User: What is the target, and where does the binder sit on it?

Model: The target is an SRCR domain-containing protein from a chordate, possibly just one domain of it. The site combines its N-terminal loop and adjoining strand, a helix with the loop leading into it, and a spot near the C-terminus. Every structure and binding effect here is computed, and none is an experimental measurement.

User: Here is the target: LVCQCLFLLTSGITLVGHDSERRVRVSPCEDAGCYSRIINYNLASLDQLRALTEASESCDQFVRLECRHIRFLKEQWGWWVSRDGFKIQSWGGTPTDSGKCACGERGDCALGLSSCNCDANDNVWRSDEGFLSDKSSLPVKEVRFGDTRDVPVEIAFHSIGKLRCWGQS

And here is the starting 63-residue minibinder: GKSAFRFAAYQVKEKDITEEGVERLVAKALEEKRKENPTAKIISYDINPEKKRLTILYKYEIN

The two are predicted to dock like this:
Amino acid sequence: LVCQCLFLLTSGITLVGHDSERRVRVSPCEDAGCYSRIINYNLASLDQLRALTEASESCDQFVRLECRHIRFLKEQWGWWVSRDGFKIQSWGGTPTDSGKCACGERGDCALGLSSCNCDANDNVWRSDEGFLSDKSSLPVKEVRFGDTRDVPVEIAFHSIGKLRCWGQS
Amino acid sequence: GKSAFRFAAYQVKEKDITEEGVERLVAKALEEKRKENPTAKIISYDINPEKKRLTILYKYEIN
Repeated sequence: LVCQCLFLLTSGITLVGHDSERRVRVSPCEDAGCYSRIINYNLASLDQLRALTEASESCDQFVRLECRHIRFLKEQWGWWVSRDGFKIQSWGGTPTDSGKCACGERGDCALGLSSCNCDANDNVWRSDEGFLSDKSSLPVKEVRFGDTRDVPVEIAFHSIGKLRCWGQS
Repeated sequence: GKSAFRFAAYQVKEKDITEEGVERLVAKALEEKRKENPTAKIISYDINPEKKRLTILYKYEIN
């Protein structure tokens, strides 16, 4: 019995990679959520990933959106989808469904924005990033974006980290 | 002690994708894993018939 074993492991931490770890351009589209990227995890089904999260004390997953001249969470143009299919309107570094990116939680978004740097809708490159840490919603199943039709002015890229789990629950 | 969780995937033959065949392969995989680490336990396994792949989530203890 020959194993195709995933040995991208650090002591005590389980890492699960997927097909969306690199920087990926959001394909142009107008309507809220019209872009969809379903994330295909290496070797494991979502049911097995659920089992991993339930057995582990903690899990997180990094998410980054780079953006110019778009809108994101303030007007519900984008979101991510939990492992159980629920639309989650928050980004990494914030409580689940906060409506905010990390900068909104800290109070330091560009231009005094209340939610995300990527809500600026201006000609400056910006980004929002952080770790999603509610293991009951992980891993990220899908990311959705919109407001990227007006090429080359409106543009965005996403980078989604490996699922990381550690400890015993 | 500390626990670690690890996925392992195995290429399987189509003829072995039966209830009895998968049970036999899972038992064999665990036996081999326990030679590496006697504390290994299976948390879950999944068979993908299209890809002819058995994926097992193991739990084992580390120092």

Each trial is compared with the reference, the best design so far. The first is A9→L + L57→F. What happens?

Model: Binder A9, on strand 1, pairs backbones with target Q4 and rests against Q4 and L43. Binder L57, on strand 3, lies against A51 and L52 of the target helix. Predicted affinity falls sharply, and no reliable pose emerges. Either larger side chain may crowd a close fit.

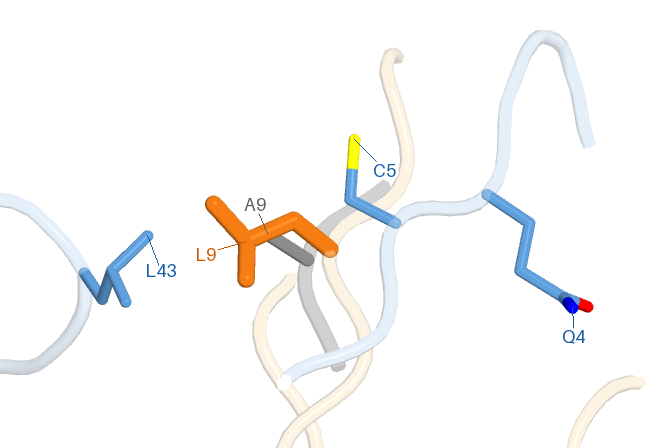
A9→L near target Q4, C5 and L43, with the old side chain gray, the new one orange and target residues blue. The close-ups each come from a single predicted structure, whose polar contacts are dashed; the text counts only contacts that most of the models share.

User: What about S3→R + F7→M + L57→K?

Model: Binder S3 hydrogen-bonds to target Q168, F7 nestles among target V16, A44, Q48, L49 and L52, and L57 covers the neighboring helix surface. Predicted affinity falls steeply, leaving the binding geometry uncertain. Losing a ring and putting charge on a nonpolar patch are both plausible causes.

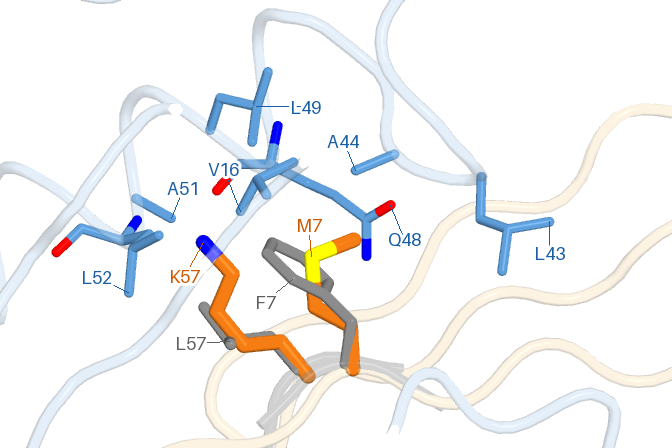
F7→M and L57→K laid onto the earlier pose, near target V16, Q48, L49, A51 and L52.

User: How does I62→F fare?

Model: Binder I62, at the end of strand 3, only grazes target S11 and G12. Predicted affinity rises, making this the reference. F62 now lies against both residues, although binder A9 stops packing against target Q4. A flat ring probably suits this loop, whose small residues leave the backbone accessible.

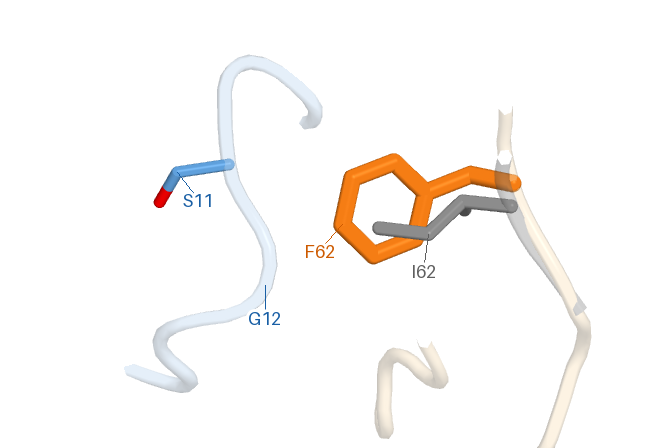
I62→F beside target S11 and G12.

User: And its neighbor, E61→Y?

Model: Binder E61 has no lasting contact with the target. Predicted affinity falls, so the reference stands. Y61 hydrogen-bonds to target Q168, but binder S3 loses its own bond to Q168, and binder R6 loses contact with target L9. The tyrosine seems to displace an existing partner rather than add to the interface.

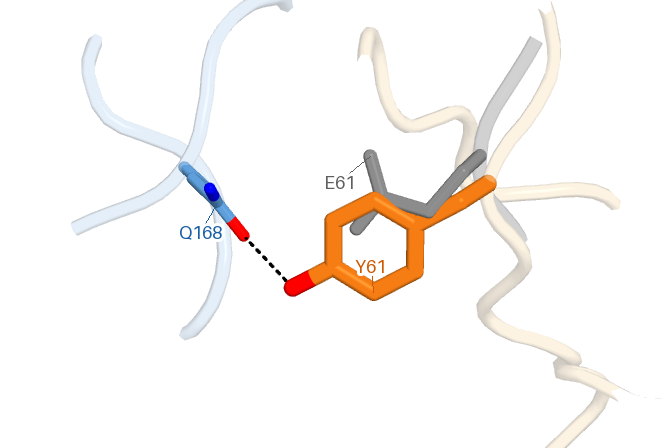
E61→Y beside target Q168.

User: What does Y10→E do?

Model: Binder Y10, on strand 1, leans on target L1 and C3. There is a large fall in predicted affinity, with no dependable pose. Those nonpolar target residues probably need a broad surface to cover them, which a charged glutamate supplies poorly.

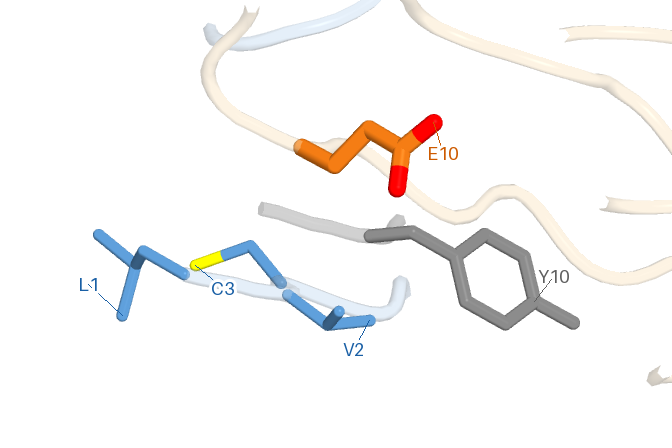
Y10→E near target L1, V2 and C3.

User: Next is F5→S + Y10→S + L57→Y.

Model: Binder F5 makes a backbone hydrogen bond with target T14 and packs against L52 and A55. Y10 covers the target's N-terminus, and L57 its helix. Predicted affinity falls, and the binder sits differently. Neither serine keeps a steady contact, while Y57 meets target L6 and L8 and hydrogen-bonds to the L8 backbone. Removing the rings may release the original arrangement.

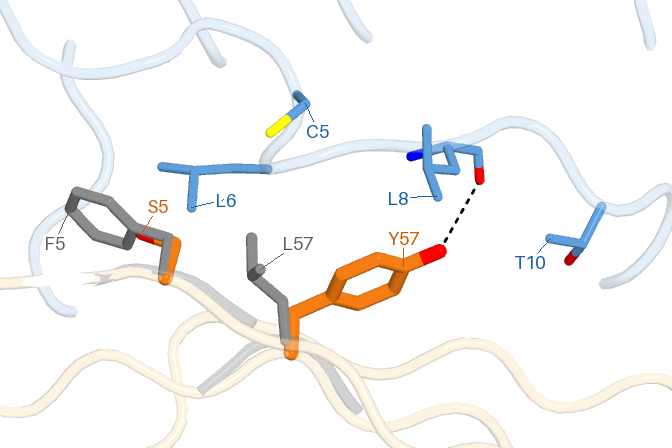
L57→Y and F5→S, with the old binder laid onto the new pose, near target C5, L6, L8 and T10.

User: What comes of F7→W + A8→V?

Model: Binder F7 occupies the pocket between target V16 and the helix, and A8 touches target C5. Predicted affinity falls heavily, and the binder has no convincing placement. Both substitutions add bulk, so crowding is plausible at either position.

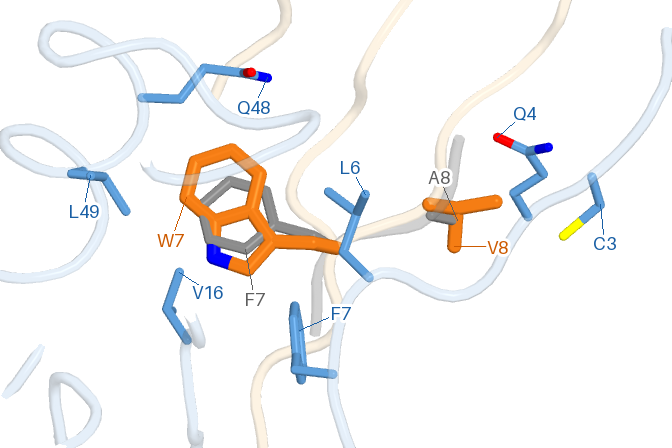
F7→W and A8→V near target C3, Q4, V16, Q48 and L49.

User: And F5→V alone?

Model: The ring of binder F5 lies on target L52 and A55 while its backbone bonds to T14. The fall in predicted affinity is large, with no trustworthy pose. Valine can make the same backbone bond in principle, so the likelier loss is the ring's fit against the helix.

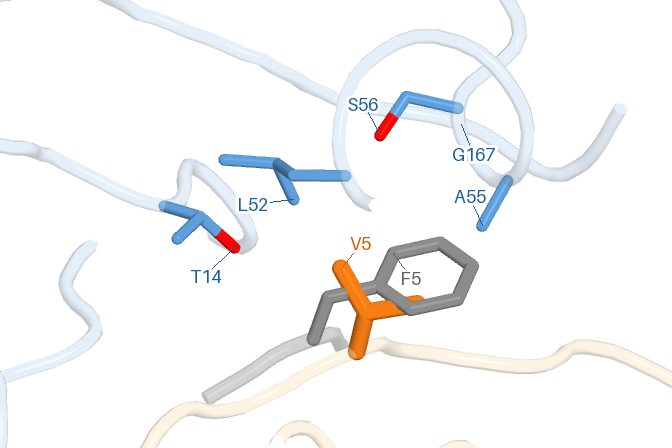
F5→V near target T14, L52 and A55.

User: How about F7→L + R53→E + F62→E?

Model: Binder F7 fills its pocket, F62 covers target S11 and G12, and R53, on strand 3, lies along target L43 and hydrogen-bonds to its backbone. Predicted affinity falls a long way, and no pose is secure. Rings are lost and a charge is reversed together, so the cause stays unresolved.

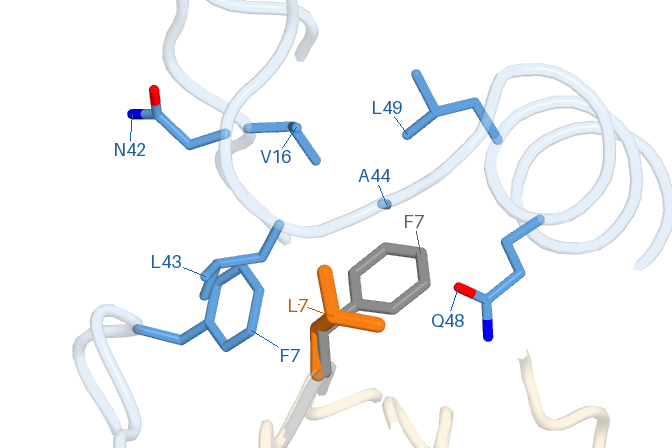
F7→L laid onto the earlier pose, near target V16, A44, Q48 and L49.

User: What follows from A8→Q + E32→Q + R53→H?

Model: Binder A8 contacts target C5, E32 on the binder's helix brushes target L1, and R53 engages target L43. Predicted affinity falls markedly, without a reliable pose. Glutamine may be too large at position 8, or histidine too short at 53; this trial cannot tell.

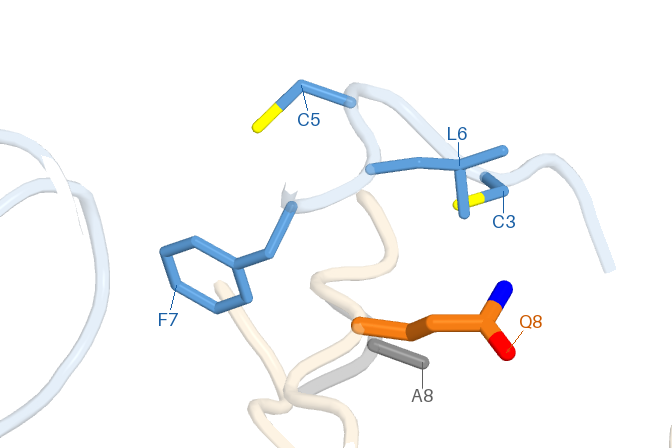
A8→Q near target C3, C5, L6 and F7.

User: What is the effect of D46→Y?

Model: Binder D46, on strand 2, sits against target Q48. This brings a steep fall in predicted affinity, and the placement becomes uncertain. A bulky, rigid ring may fit badly at the polar start of the target helix.

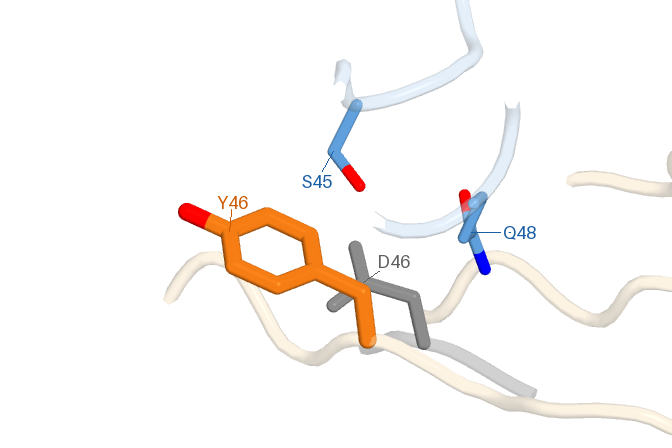
D46→Y beside target S45 and Q48.

User: And R6→E + F62→I?

Model: Binder R6, on strand 1, hydrogen-bonds to the backbone of target L8, S11 and I13 and touches L9. Binder F62 rests on the same loop. Predicted affinity falls sharply, with no credible pose. Glutamate cannot donate to backbone carbonyls as arginine can, which makes it a suspect, but the helpful ring at 62 disappears too.

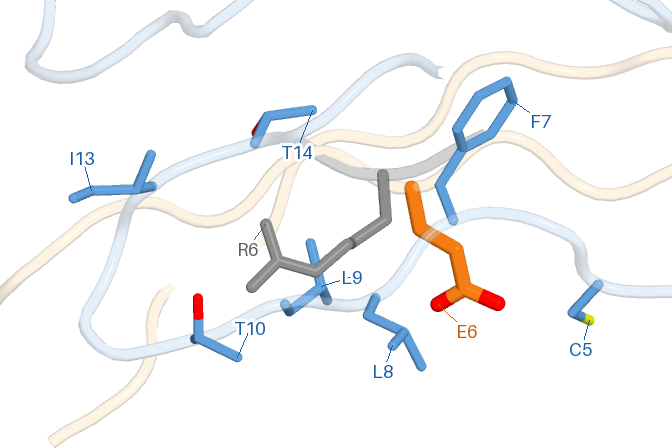
R6→E near target L8, L9, T10 and I13.

User: What happens with S3→T + D46→E?

Model: Binder S3 bonds to target Q168, and D46 contacts target Q48. Predicted affinity rises, and both substitutions enter the reference. T3 keeps the bond and adds packing against Q168. E46 still touches Q48 and now hydrogen-bonds to target S45, despite lying near the like-charged target D47. Binder R6 also gains contact with target F7. Slightly more reach with unchanged chemistry may help, though neither substitution earns the credit alone.

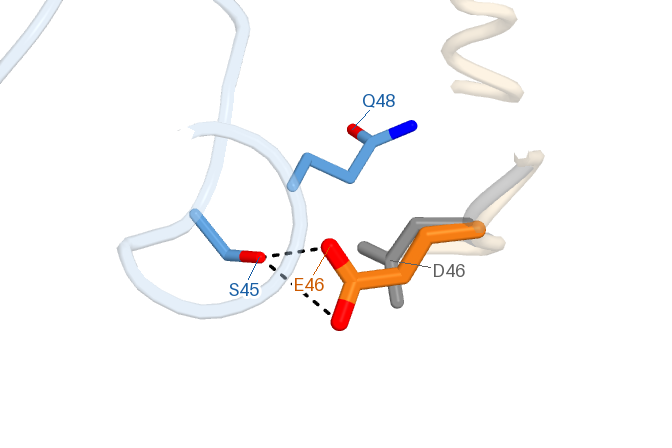
D46→E beside target S45 and Q48.

User: What about R53→H by itself?

Model: In this reference, binder R53 packs against target L43. Predicted affinity falls a great deal. H53 loses that contact and merely skims target Q4, suggesting that arginine's long side chain is needed to reach L43. This substitution could also account for the earlier loss when it accompanied A8→Q + E32→Q.

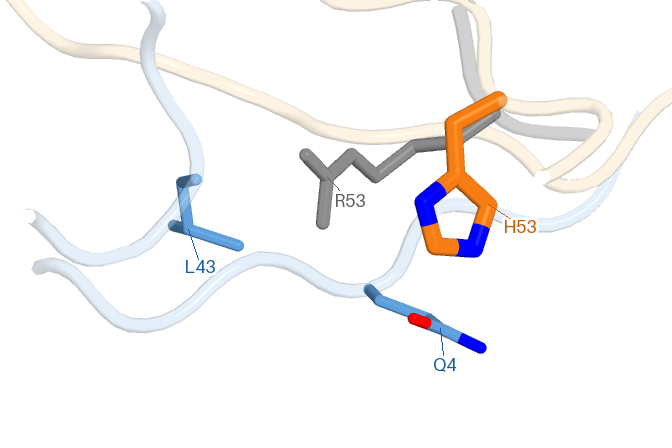
R53→H near target Q4 and L43.

User: How does F5→Y + S44→A + Y45→L turn out?

Model: Binder F5 lies on target L52 and A55. On strand 2, binder S44 hydrogen-bonds to target Q48, which Y45 scarcely reaches. Predicted affinity falls far, and no clear pose remains. An added hydroxyl on a nonpolar patch or the lost bond to Q48 might be responsible, as might a change in the binder's own packing.

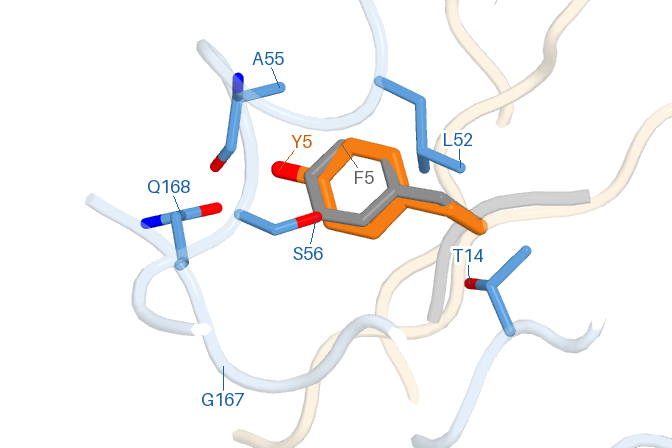
F5→Y laid onto the earlier pose, near target T14, L52, A55 and Q168.

User: And I56→L?

Model: Binder I56, on strand 3, has only a glancing contact with target Q48. Predicted affinity is essentially unchanged, so the reference stays. L56 is equally peripheral. Binder Y10 gains contact with target V2, while binder R6 loses its bond to the target L8 backbone. A similar side chain at the margin apparently matters little.

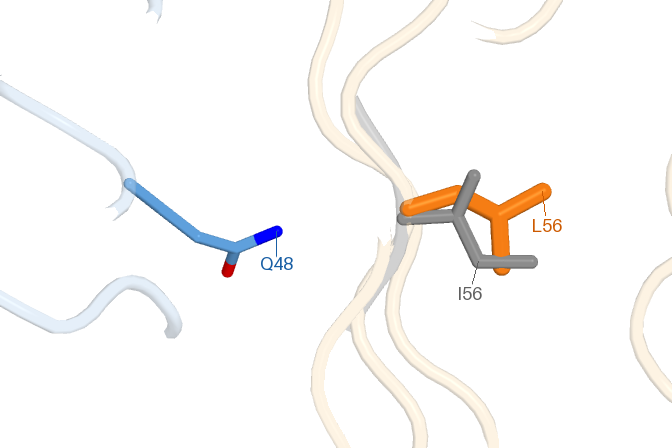
I56→L near target Q48.

User: What does E32→L + S44→N + I56→L give?

Model: Binder E32 brushes target L1, S44 bonds to target Q48, and I56 grazes Q48. Predicted affinity rises, and all three are carried forward. N44 keeps the hydrogen bond and both leucines remain marginal, while binder R6 loses its contact with target F7 and its bond to the L8 backbone. These contacts do not explain the gain. Since I56→L alone is neutral, the other substitutions or the combination probably matter.

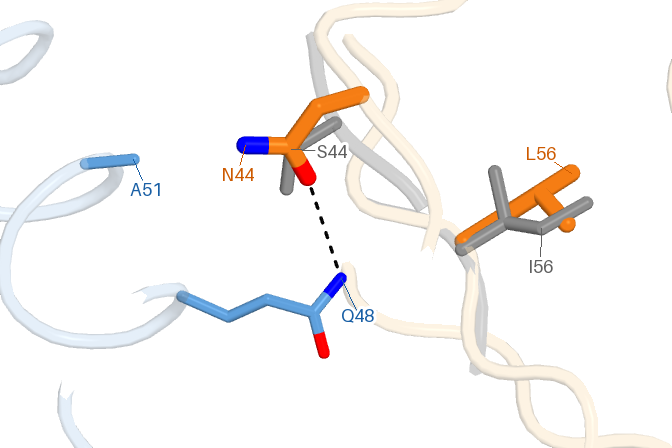
S44→N and I56→L near target Q48 and A51.

User: Which design is best overall?

Model: The latest reference, carrying S3→T + E32→L + S44→N + D46→E + I56→L + I62→F. Its predicted affinity is far above that of the start, and its interface is modelled with confidence.

Its sequence is: GKTAFRFAAYQVKEKDITEEGVERLVAKALELKRKENPTAKIINYEINPEKKRLTLLYKYEFN

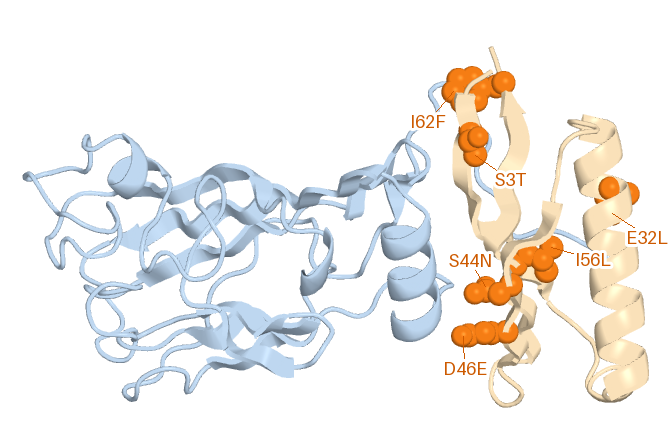
The whole final complex, with the target pale blue, the binder pale orange and side chains that differ from the start as orange spheres.

User: So what does this target want from a binder?

Model: The predictions favor a nonpolar center along binder strands 1 and 3. F5 covers target L52 and A55, F7 fills the pocket by V16 and L49, and L57 meets A51 and L52. Toward the edges, they favor rings: Y10 on target L1, V2 and C3, and F62 on T10, S11 and G12. Single substitutions support the rings at 5, 10 and 62, whereas F7 and L57 change only in combinations.

Around that center, the favored binder has a long arginine at 53 against target L43, and R6 bonding to the backbone of the target's N-terminal loop. It keeps alanines at 8 and 9, with the latter pairing backbones with target Q4. Binder N44, E46 and the untested T55 surround target Q48, while T3 and K59 meet target Q168.

The predictions argue against shrinking the ring at binder position 5, placing an acid at 10, shortening 53 to histidine, and putting tyrosine at 46 or 61. Less certainly, they discourage added bulk at 7 to 9 and charge at 57.